Redesigning a nanobody against a ferredoxin

The target was a ferredoxin from the FCB group, or possibly one domain of it, and the binder was a nanobody. All structures and outcomes here came from computation, and none was measured. Residues are numbered sequentially along each chain, without an antibody numbering scheme.

Target sequence: MPIKVTHLREKCIGCGSCAETDPNHWTMSSKDGKAILKKSQKKGKYFIRKIDEIFLEDTKQAAELCPVNIIEVHDHSVKKKALCEQLPE

Starting nanobody: QVQLQESGGGLVQAGGSLKLSCTASGLKSPYNMIGWFRQIARKKREFVASIRDDMGPVNYLDSVKGRFIISRDDAKNTLYLQMNSLKPEDTAVYYCAAWRFYRRGGRLMLLEYWGQGTQVTVSS

The predicted pose of the binder on its target:
Amino acid sequence: MPIKVTHLREKCIGCGSCAETDPNHWTMSSKDGKAILKKSQKKGKYFIRKIDEIFLEDTKQAAELCPVNIIEVHDHSVKKKALCEQLPE
Amino acid sequence: QVQLQESGGGLVQAGGSLKLSCTASGLKSPYNMIGWFRQIARKKREFVASIRDDMGPVNYLDSVKGRFIISRDDAKNTLYLQMNSLKPEDTAVYYCAAWRFYRRGGRLMLLEYWGQGTQVTVSS
Repeated sequence: MPIKVTHLREKCIGCGSCAETDPNHWTMSSKDGKAILKKSQKKGKYFIRKIDEIFLEDTKQAAELCPVNIIEVHDHSVKKKALCEQLPE
Repeated sequence: QVQLQESGGGLVQAGGSLKLSCTASGLKSPYNMIGWFRQIARKKREFVASIRDDMGPVNYLDSVKGRFIISRDDAKNTLYLQMNSLKPEDTAVYYCAAWRFYRRGGRLMLLEYWGQGTQVTVSS
């Protein structure tokens, strides 16, 4: 199941951490200094791409290090634990 | 110990200009990015401008493009923000901020530094 990555590019400050962390999927624009999610499609204000799940850790690191938290990773492979365990009464 | 200190804020009439300075001390070069943020009253901080260590293009908030100019003087370890054609909407506390990345055990780590802020007030 591919992971879905979204980028609110208009709010990007150009720190470069995503491209440093995950160069397979991110590069820095020579035109406006903001990050580019390679091979993404623009939908509204967001740039969206599906990425192979083997890159999950790299993609999560890029999202975690974004200083303005504008990268989201939607990892469907971790939906397994949706409910808390309850003690029987 | 990294310290960032802003100066140059004040009161100015609409259409006027101010130049902000940010002096960095204790910051071991290179930092990866340094820039300006502002906080308008009762709103979250918003990005204004940044410049990267790798000589990439400068990045501006759309509403300040053409009016604000970020620059740096490496000999003085100082970042500047020239603010021209100021509008009342530019009234805010302006912060200098820097980010440095390093690797520890293969994981990229972020160090984040902020100044205390300097008030800019633009009267109509």

The starting design sat over the target's C12–G16 loop. Binder M33 in CDR1 and framework residues F37 and F47 gathered around target I13, while CDR2 hydrogen-bonded to the loop's backbone and reached target M28 and S30–K34. CDR3 covered target P67 and the helical residues S17, E20, T21, Q61 and L65.

Round 1. R52N changed a CDR2 arginine that lay against target G14 and M28 and hydrogen-bonded to the backbone of C15. With this edit, the target was predicted to find the binder a looser partner, so the starting design remained the running best. The variant could not be placed reliably on the target. Asparagine may be too short to reach the loop backbone as arginine did.

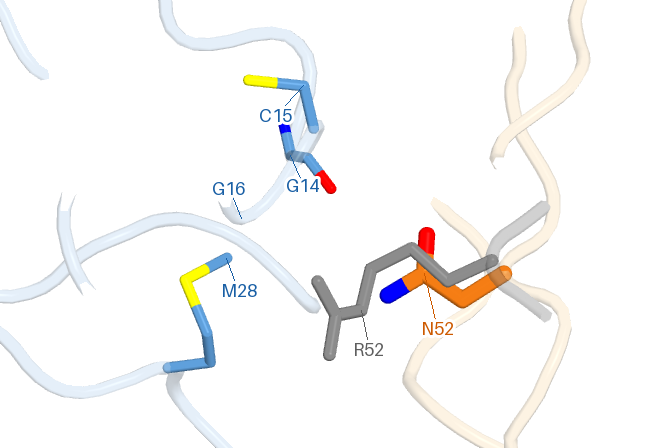
R52N laid onto the earlier pose near target G14, C15 and M28, with the old side chain gray, the new one orange and target residues blue. Each close-up shows one of several predicted models, with close polar atoms joined by dashes; the description keeps to bonds found in a majority of the models.

Round 2. N59Q+F101L altered CDR2 and CDR3. Binder N59 had bonded to the backbone of target C12 and I13 and touched K34, while F101 rested on target C15 and S17. After these edits, the modelled binder held on more tightly than the running best, and both were kept. Q59 touched target I13 and K34 and bonded to the D32 backbone, and L101 met target E20. Binder R103 lost its bond to E20, but N32 in CDR1 gained hydrogen bonds to that residue and to the C15 backbone. The smaller leucine may have made room for N32, though neither edit can be credited alone.

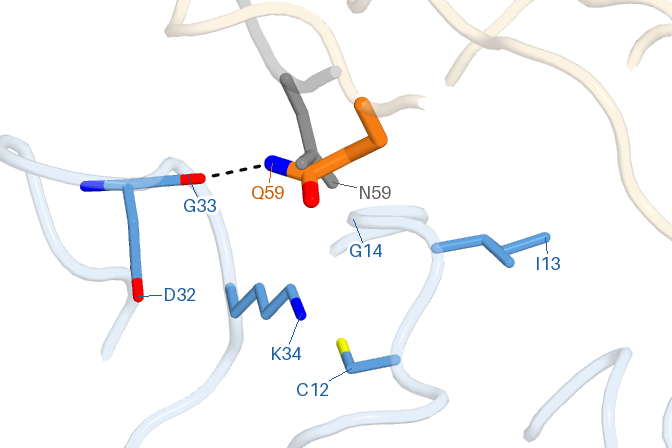
N59Q beside target C12, I13, D32 and K34.

Round 3. S50D+L110H replaced a CDR2 serine bonded to the backbone of target I13 and a CDR3 leucine resting on target L65 and P67. The computed result was a large regression from the running best, and the pair was dropped. No dependable pose emerged. A charge beside the target backbone or a polar ring on a hydrophobic patch could each have been costly.

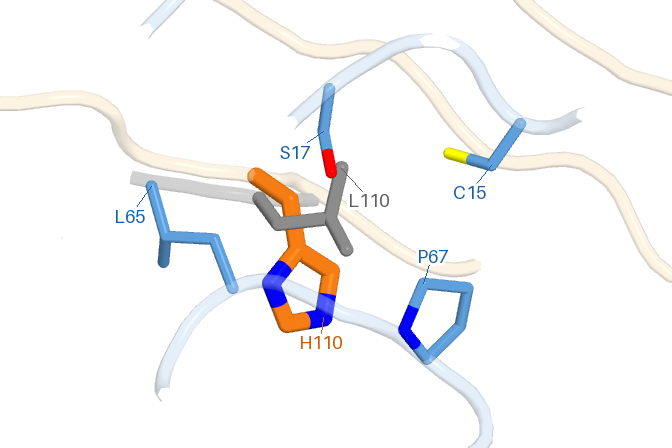
L110H laid onto the earlier pose near target C15, L65 and P67.

Round 4. W99Y exchanged the CDR3 ring that lay against target P67. The variant's predicted affinity came out ahead of the running best, and Y99 was carried forward. Tyrosine touched the same proline, so the contacts did not explain the gain. Aromatic rings generally pair well with proline, and the smaller one may have fitted more easily.

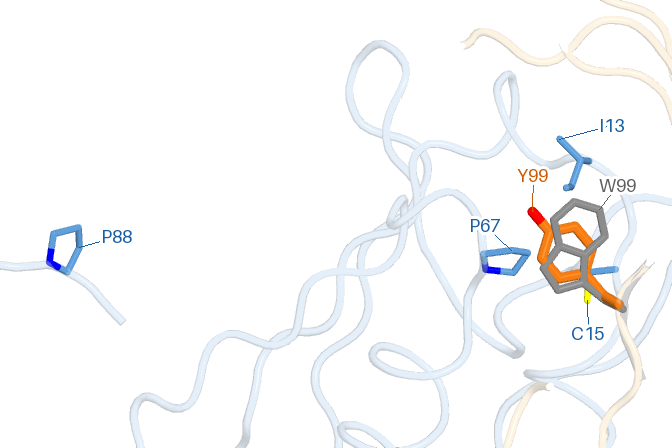
W99Y with target I13, C15 and P67.

Round 5. M33W changed the CDR1 methionine that covered target I13 and C15. The target was expected to find this variant a looser partner, and M33 stayed. Tryptophan kept those contacts and added a hydrogen bond to the I13 backbone, but neighbouring binder N32 lost hold of target C15 and E20. The new bond apparently did not make up for that loss.

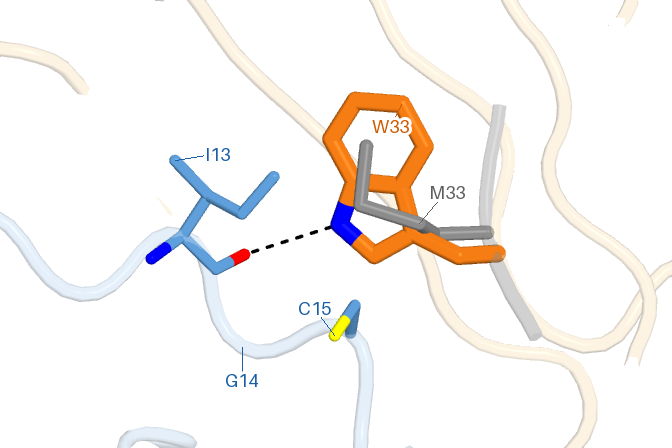
M33W against target I13, G14 and C15.

Round 6. D53I+L108V combined a CDR2 position that had no steady target contact with a CDR3 leucine touching target T21 and Q61. After these edits, the binder was predicted to hold on far more loosely than the running best, and neither was kept. I53 made no lasting contact either. V108 touched target E20, T21 and L65 and bonded through its backbone to Q61. Binder R103 gained a salt bridge to E20, while N32 again let go of C15 and E20, possibly the more important contacts.

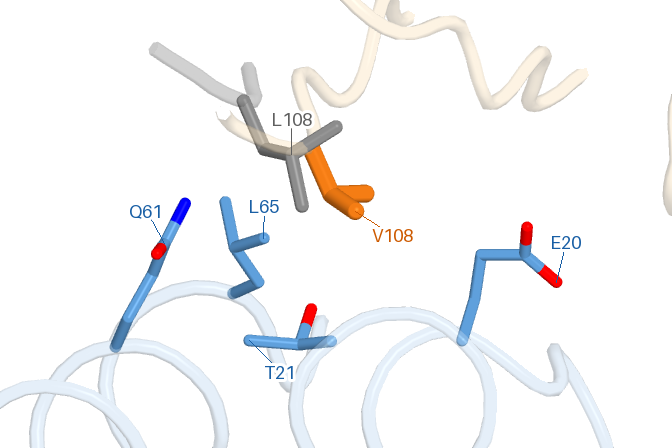
L108V among target E20, T21, Q61 and L65.

Round 7. Q59G removed the CDR2 side chain at a position touching target I13 and K34 and bonded to the D32 backbone. The calculation showed a regression from the running best, so Q59 remained. Glycine only grazed D32, suggesting that a side chain was needed to span the gap between the two target loops.

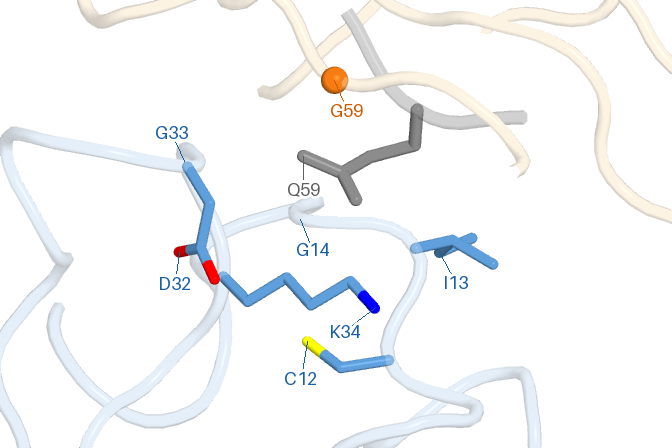
Q59G near target I13, D32 and K34.

Round 8. R52Y returned to the CDR2 arginine, which now bonded to the backbone of target G14 and lay against G14 and M28. The variant's computed affinity came out far behind the running best, and it was discarded. Its placement on the target was uncertain. Since asparagine had also fared poorly, the site probably favored arginine's combination of reach, flexibility and hydrogen-bond donors.

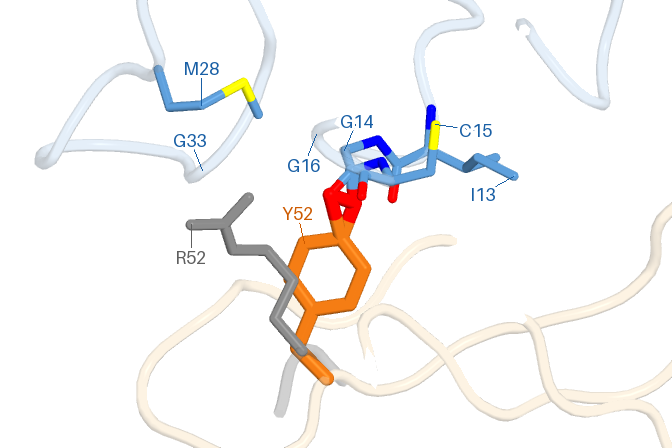
R52Y with target G14, C15 and M28.

Round 9. K28T+L108V paired a CDR1 lysine that made no lasting target contact with the CDR3 leucine on target T21 and Q61. The target was predicted to find this a looser partner, and both edits were left behind. T28 also stayed out of the interface, and V108 made the same contacts as in round 6. Valine was common to both setbacks, but had not been tested alone.

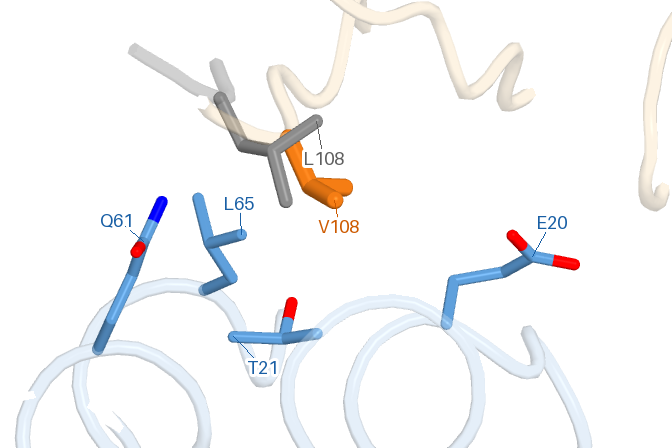
L108V beside target E20, T21, Q61 and L65.

Round 10. M33L+V58T changed the CDR1 methionine on target I13 and C15, along with a CDR2 valine that had no steady target contact. After these edits, the binder was expected to hold on more tightly, and the variant became the running best. L33 touched the same residues as methionine, and T58 made no lasting contact. Leucine, being less flexible, may have cost less to settle into place, but the contacts neither explained the gain nor separated the edits.

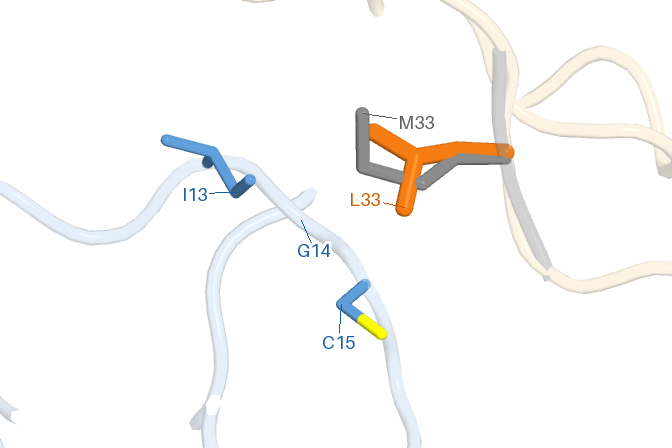
M33L against target I13, G14 and C15.

Round 11. P57I replaced the CDR2 proline resting on target D32 and G33. The predicted outcome was a large regression from the running best, so proline stayed. Isoleucine touched target S30 and G33, while binder R52 and L110 both lost contact with target C15. Proline's rigid ring may have held CDR2 in a shape that supported the wider interface.

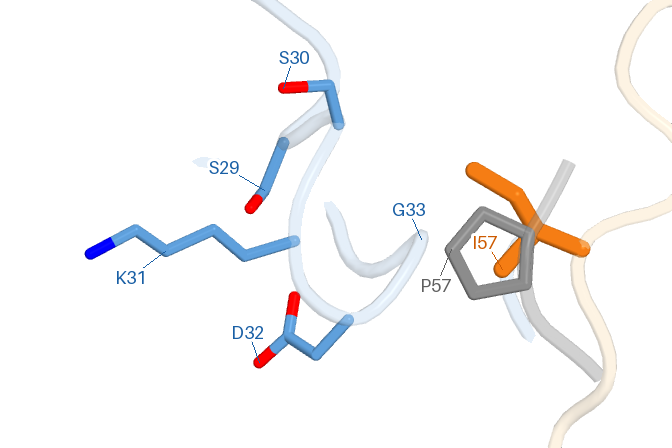
P57I beside target S30, D32 and G33.

Round 12. S50R+L110F enlarged the CDR2 serine bonded to the target I13 backbone and the CDR3 leucine lying on target C15, L65 and P67. The variant's modelled affinity came out far behind the running best, and neither edit survived. It had no trustworthy pose. Crowding at either position was plausible, but as in round 3 the two effects could not be separated.

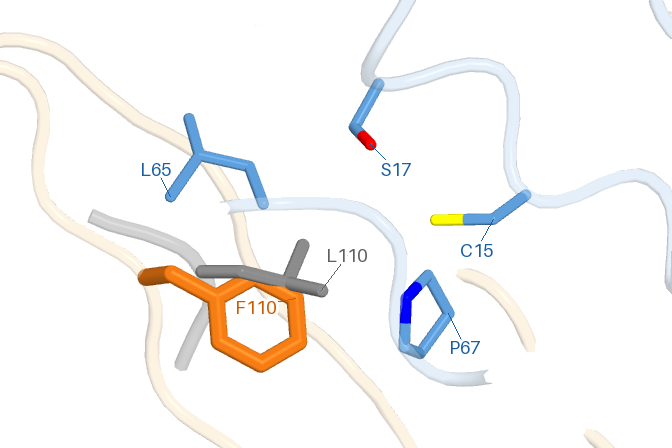
L110F laid onto the earlier pose near target C15, L65 and P67.

Round 13. L108V, on its own, shortened the CDR3 leucine that now touched target T21, Q61 and L65. The target was predicted to find it a much looser partner, and L108 remained. Valine touched E20 and bonded through its backbone to Q61, and binder R103 again formed a salt bridge with E20. Meanwhile binder N32 lost its bond to E20, and R52 and L110 lost target C15. Valine alone was thus enough to hurt, perhaps by shifting how the binder sat.

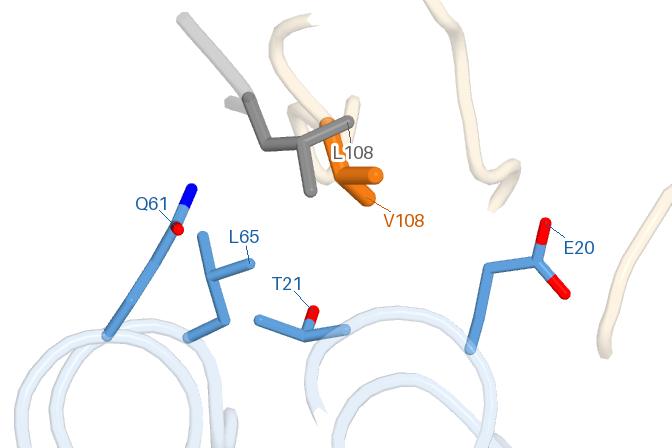
L108V with target E20, T21, Q61 and L65.

Round 14. L101R put a positive charge where the CDR3 leucine lay against target S17 and E20. After this edit, the modelled binder held on more loosely than the running best, and the edit was dropped. R101 bonded to S17 and the C15 backbone and formed a salt bridge with E20, while binder R107 paired with target E64. However, binder N32 lost its bond to E20, R52 its bond to C15, and L108 its contact with Q61. The new polar contacts seemed to displace more useful ones.

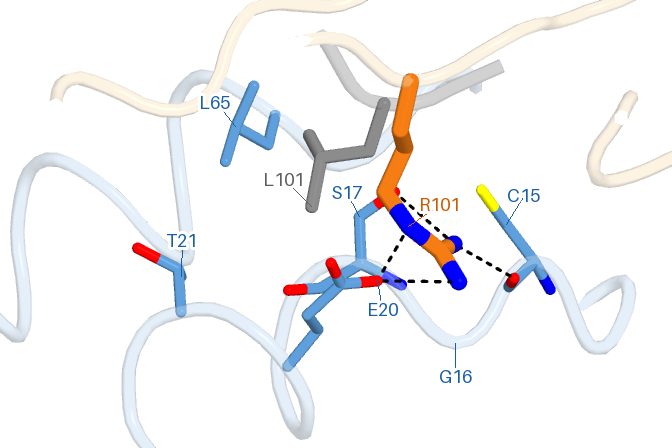
L101R near target C15, S17 and E20.

Round 15. L108T placed a small polar residue at the CDR3 position touching target T21, Q61 and L65. The prediction was essentially no change from the running best, which kept its leucine. Threonine only brushed those residues, and no other contacts were lost. Because it is close to valine in size and shape, shortness alone could not account for valine's result.

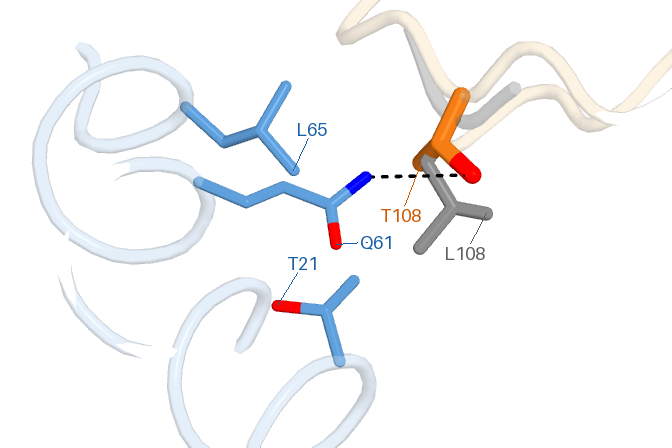
L108T facing target T21, Q61 and L65.

Round 16. N32K changed the CDR1 asparagine that lay against target C15 and bonded to both its backbone and E20. The variant's expected affinity came out far behind the running best, so N32 was retained. Lysine formed a salt bridge with E20 but gave up C15, as did binder L110. The short amide probably suited this spot because it could link the target's loop and helix at once.

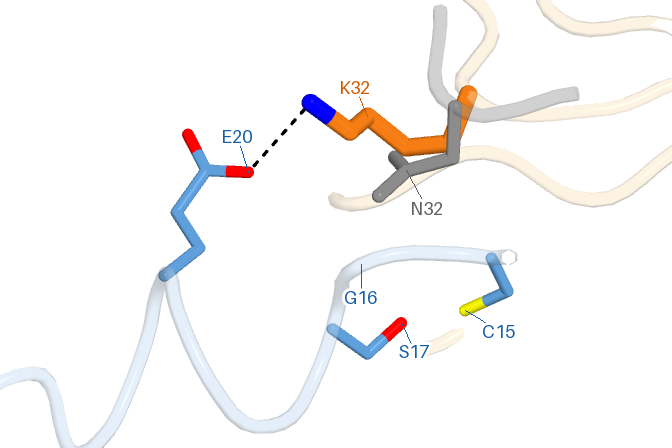
N32K beside target C15, S17 and E20.

Round 17. L108Y brought an aromatic ring to the CDR3 position on target T21, Q61 and L65. The target was predicted to find this a tighter partner, and the variant became the running best. Tyrosine touched the same residues as leucine. Its broad ring may have covered them more fully, although threonine's result showed that contact area was not the whole story.

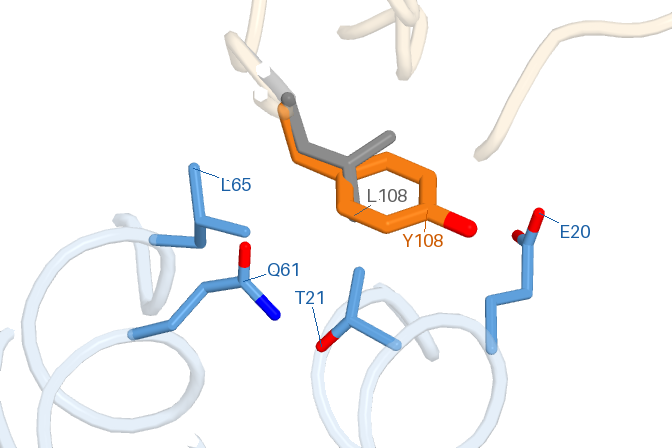
L108Y against target T21, Q61 and L65.

Round 18. L33N+P57F replaced the CDR1 leucine on target I13 and C15 and the CDR2 proline on target D32 and G33. After these edits, the binder was computed to hold on far more loosely than the running best, and both were rejected. F57 spread across target S30–G33, but N33 lost target I13, and binder N32 lost C15 and E20. Either a polar group beside I13 or the removal of proline could have been responsible.

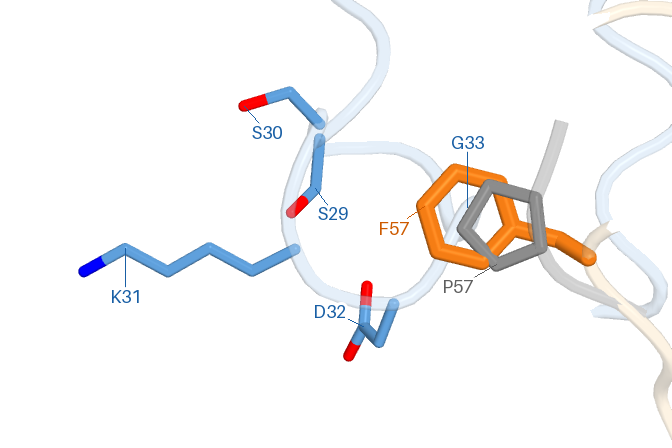
P57F along target S30, K31, D32 and G33.

Round 19. L33Y+S50R enlarged the CDR1 leucine on target I13 and C15 and the CDR2 serine bonded to the I13 backbone. The predicted outcome was a large regression from the running best, which stood unchanged. Y33 bonded to the I13 backbone and covered I13–C15, while R50 bonded to the backbone of target G33 instead. Binder N32 lost C15, and Q59 lost its bond to target D32. The ring's apparent effect on N32 echoed M33W, though R50 may have contributed.

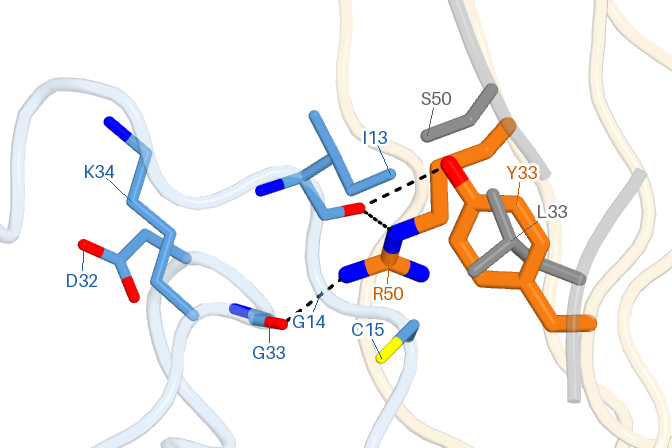
L33Y+S50R around target I13, G14, C15 and G33.

The best design overall came from round 17 and carried M33L+V58T+N59Q+W99Y+F101L+L108Y. It was predicted to bind far better than the starting design, with a confidently modelled interface.

Final nanobody: QVQLQESGGGLVQAGGSLKLSCTASGLKSPYNLIGWFRQIARKKREFVASIRDDMGPTQYLDSVKGRFIISRDDAKNTLYLQMNSLKPEDTAVYYCAAYRLYRRGGRYMLLEYWGQGTQVTVSS

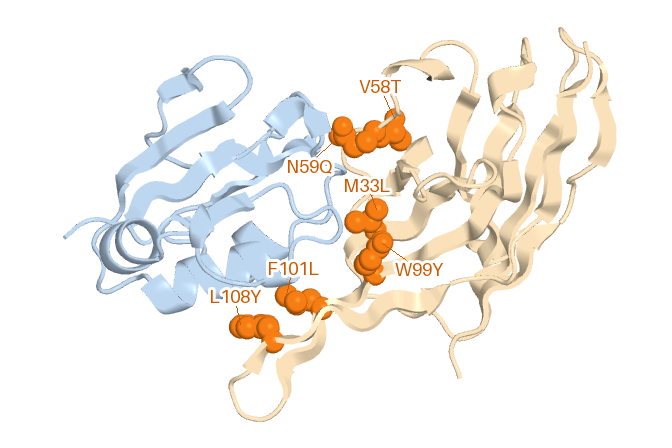
The final complex, with the target pale blue, the binder pale orange and the side chains that differ from the start as orange spheres.

Against this target, the predictions favored a close hold on the I13–C15 loop. Binder N32, S50 and R52 supplied hydrogen bonds to its backbone, while L33, F47 and L110 supplied hydrophobic cover. They favored a short amide at binder position 32, arginine at 52 and a medium-sized nonpolar side chain at 33. Serine 50 and leucine 110 also looked worth keeping, though they were only ever changed in paired edits. Toward target D32–K34, the preference was for a rigid proline at 57 and a far-reaching glutamine at 59. In CDR3, it was for tyrosine at 99 on target P67, leucine at 101 on S17, E20 and T21, and tyrosine at 108 on T21, Q61 and L65.

The predictions disfavored large rings at 33, glycine at 59, valine at 108 and positive charges at 32 or 101. Every variant that gained a salt bridge to target E20 lost other contacts and fared worse, so a new bond was best judged by what it displaced.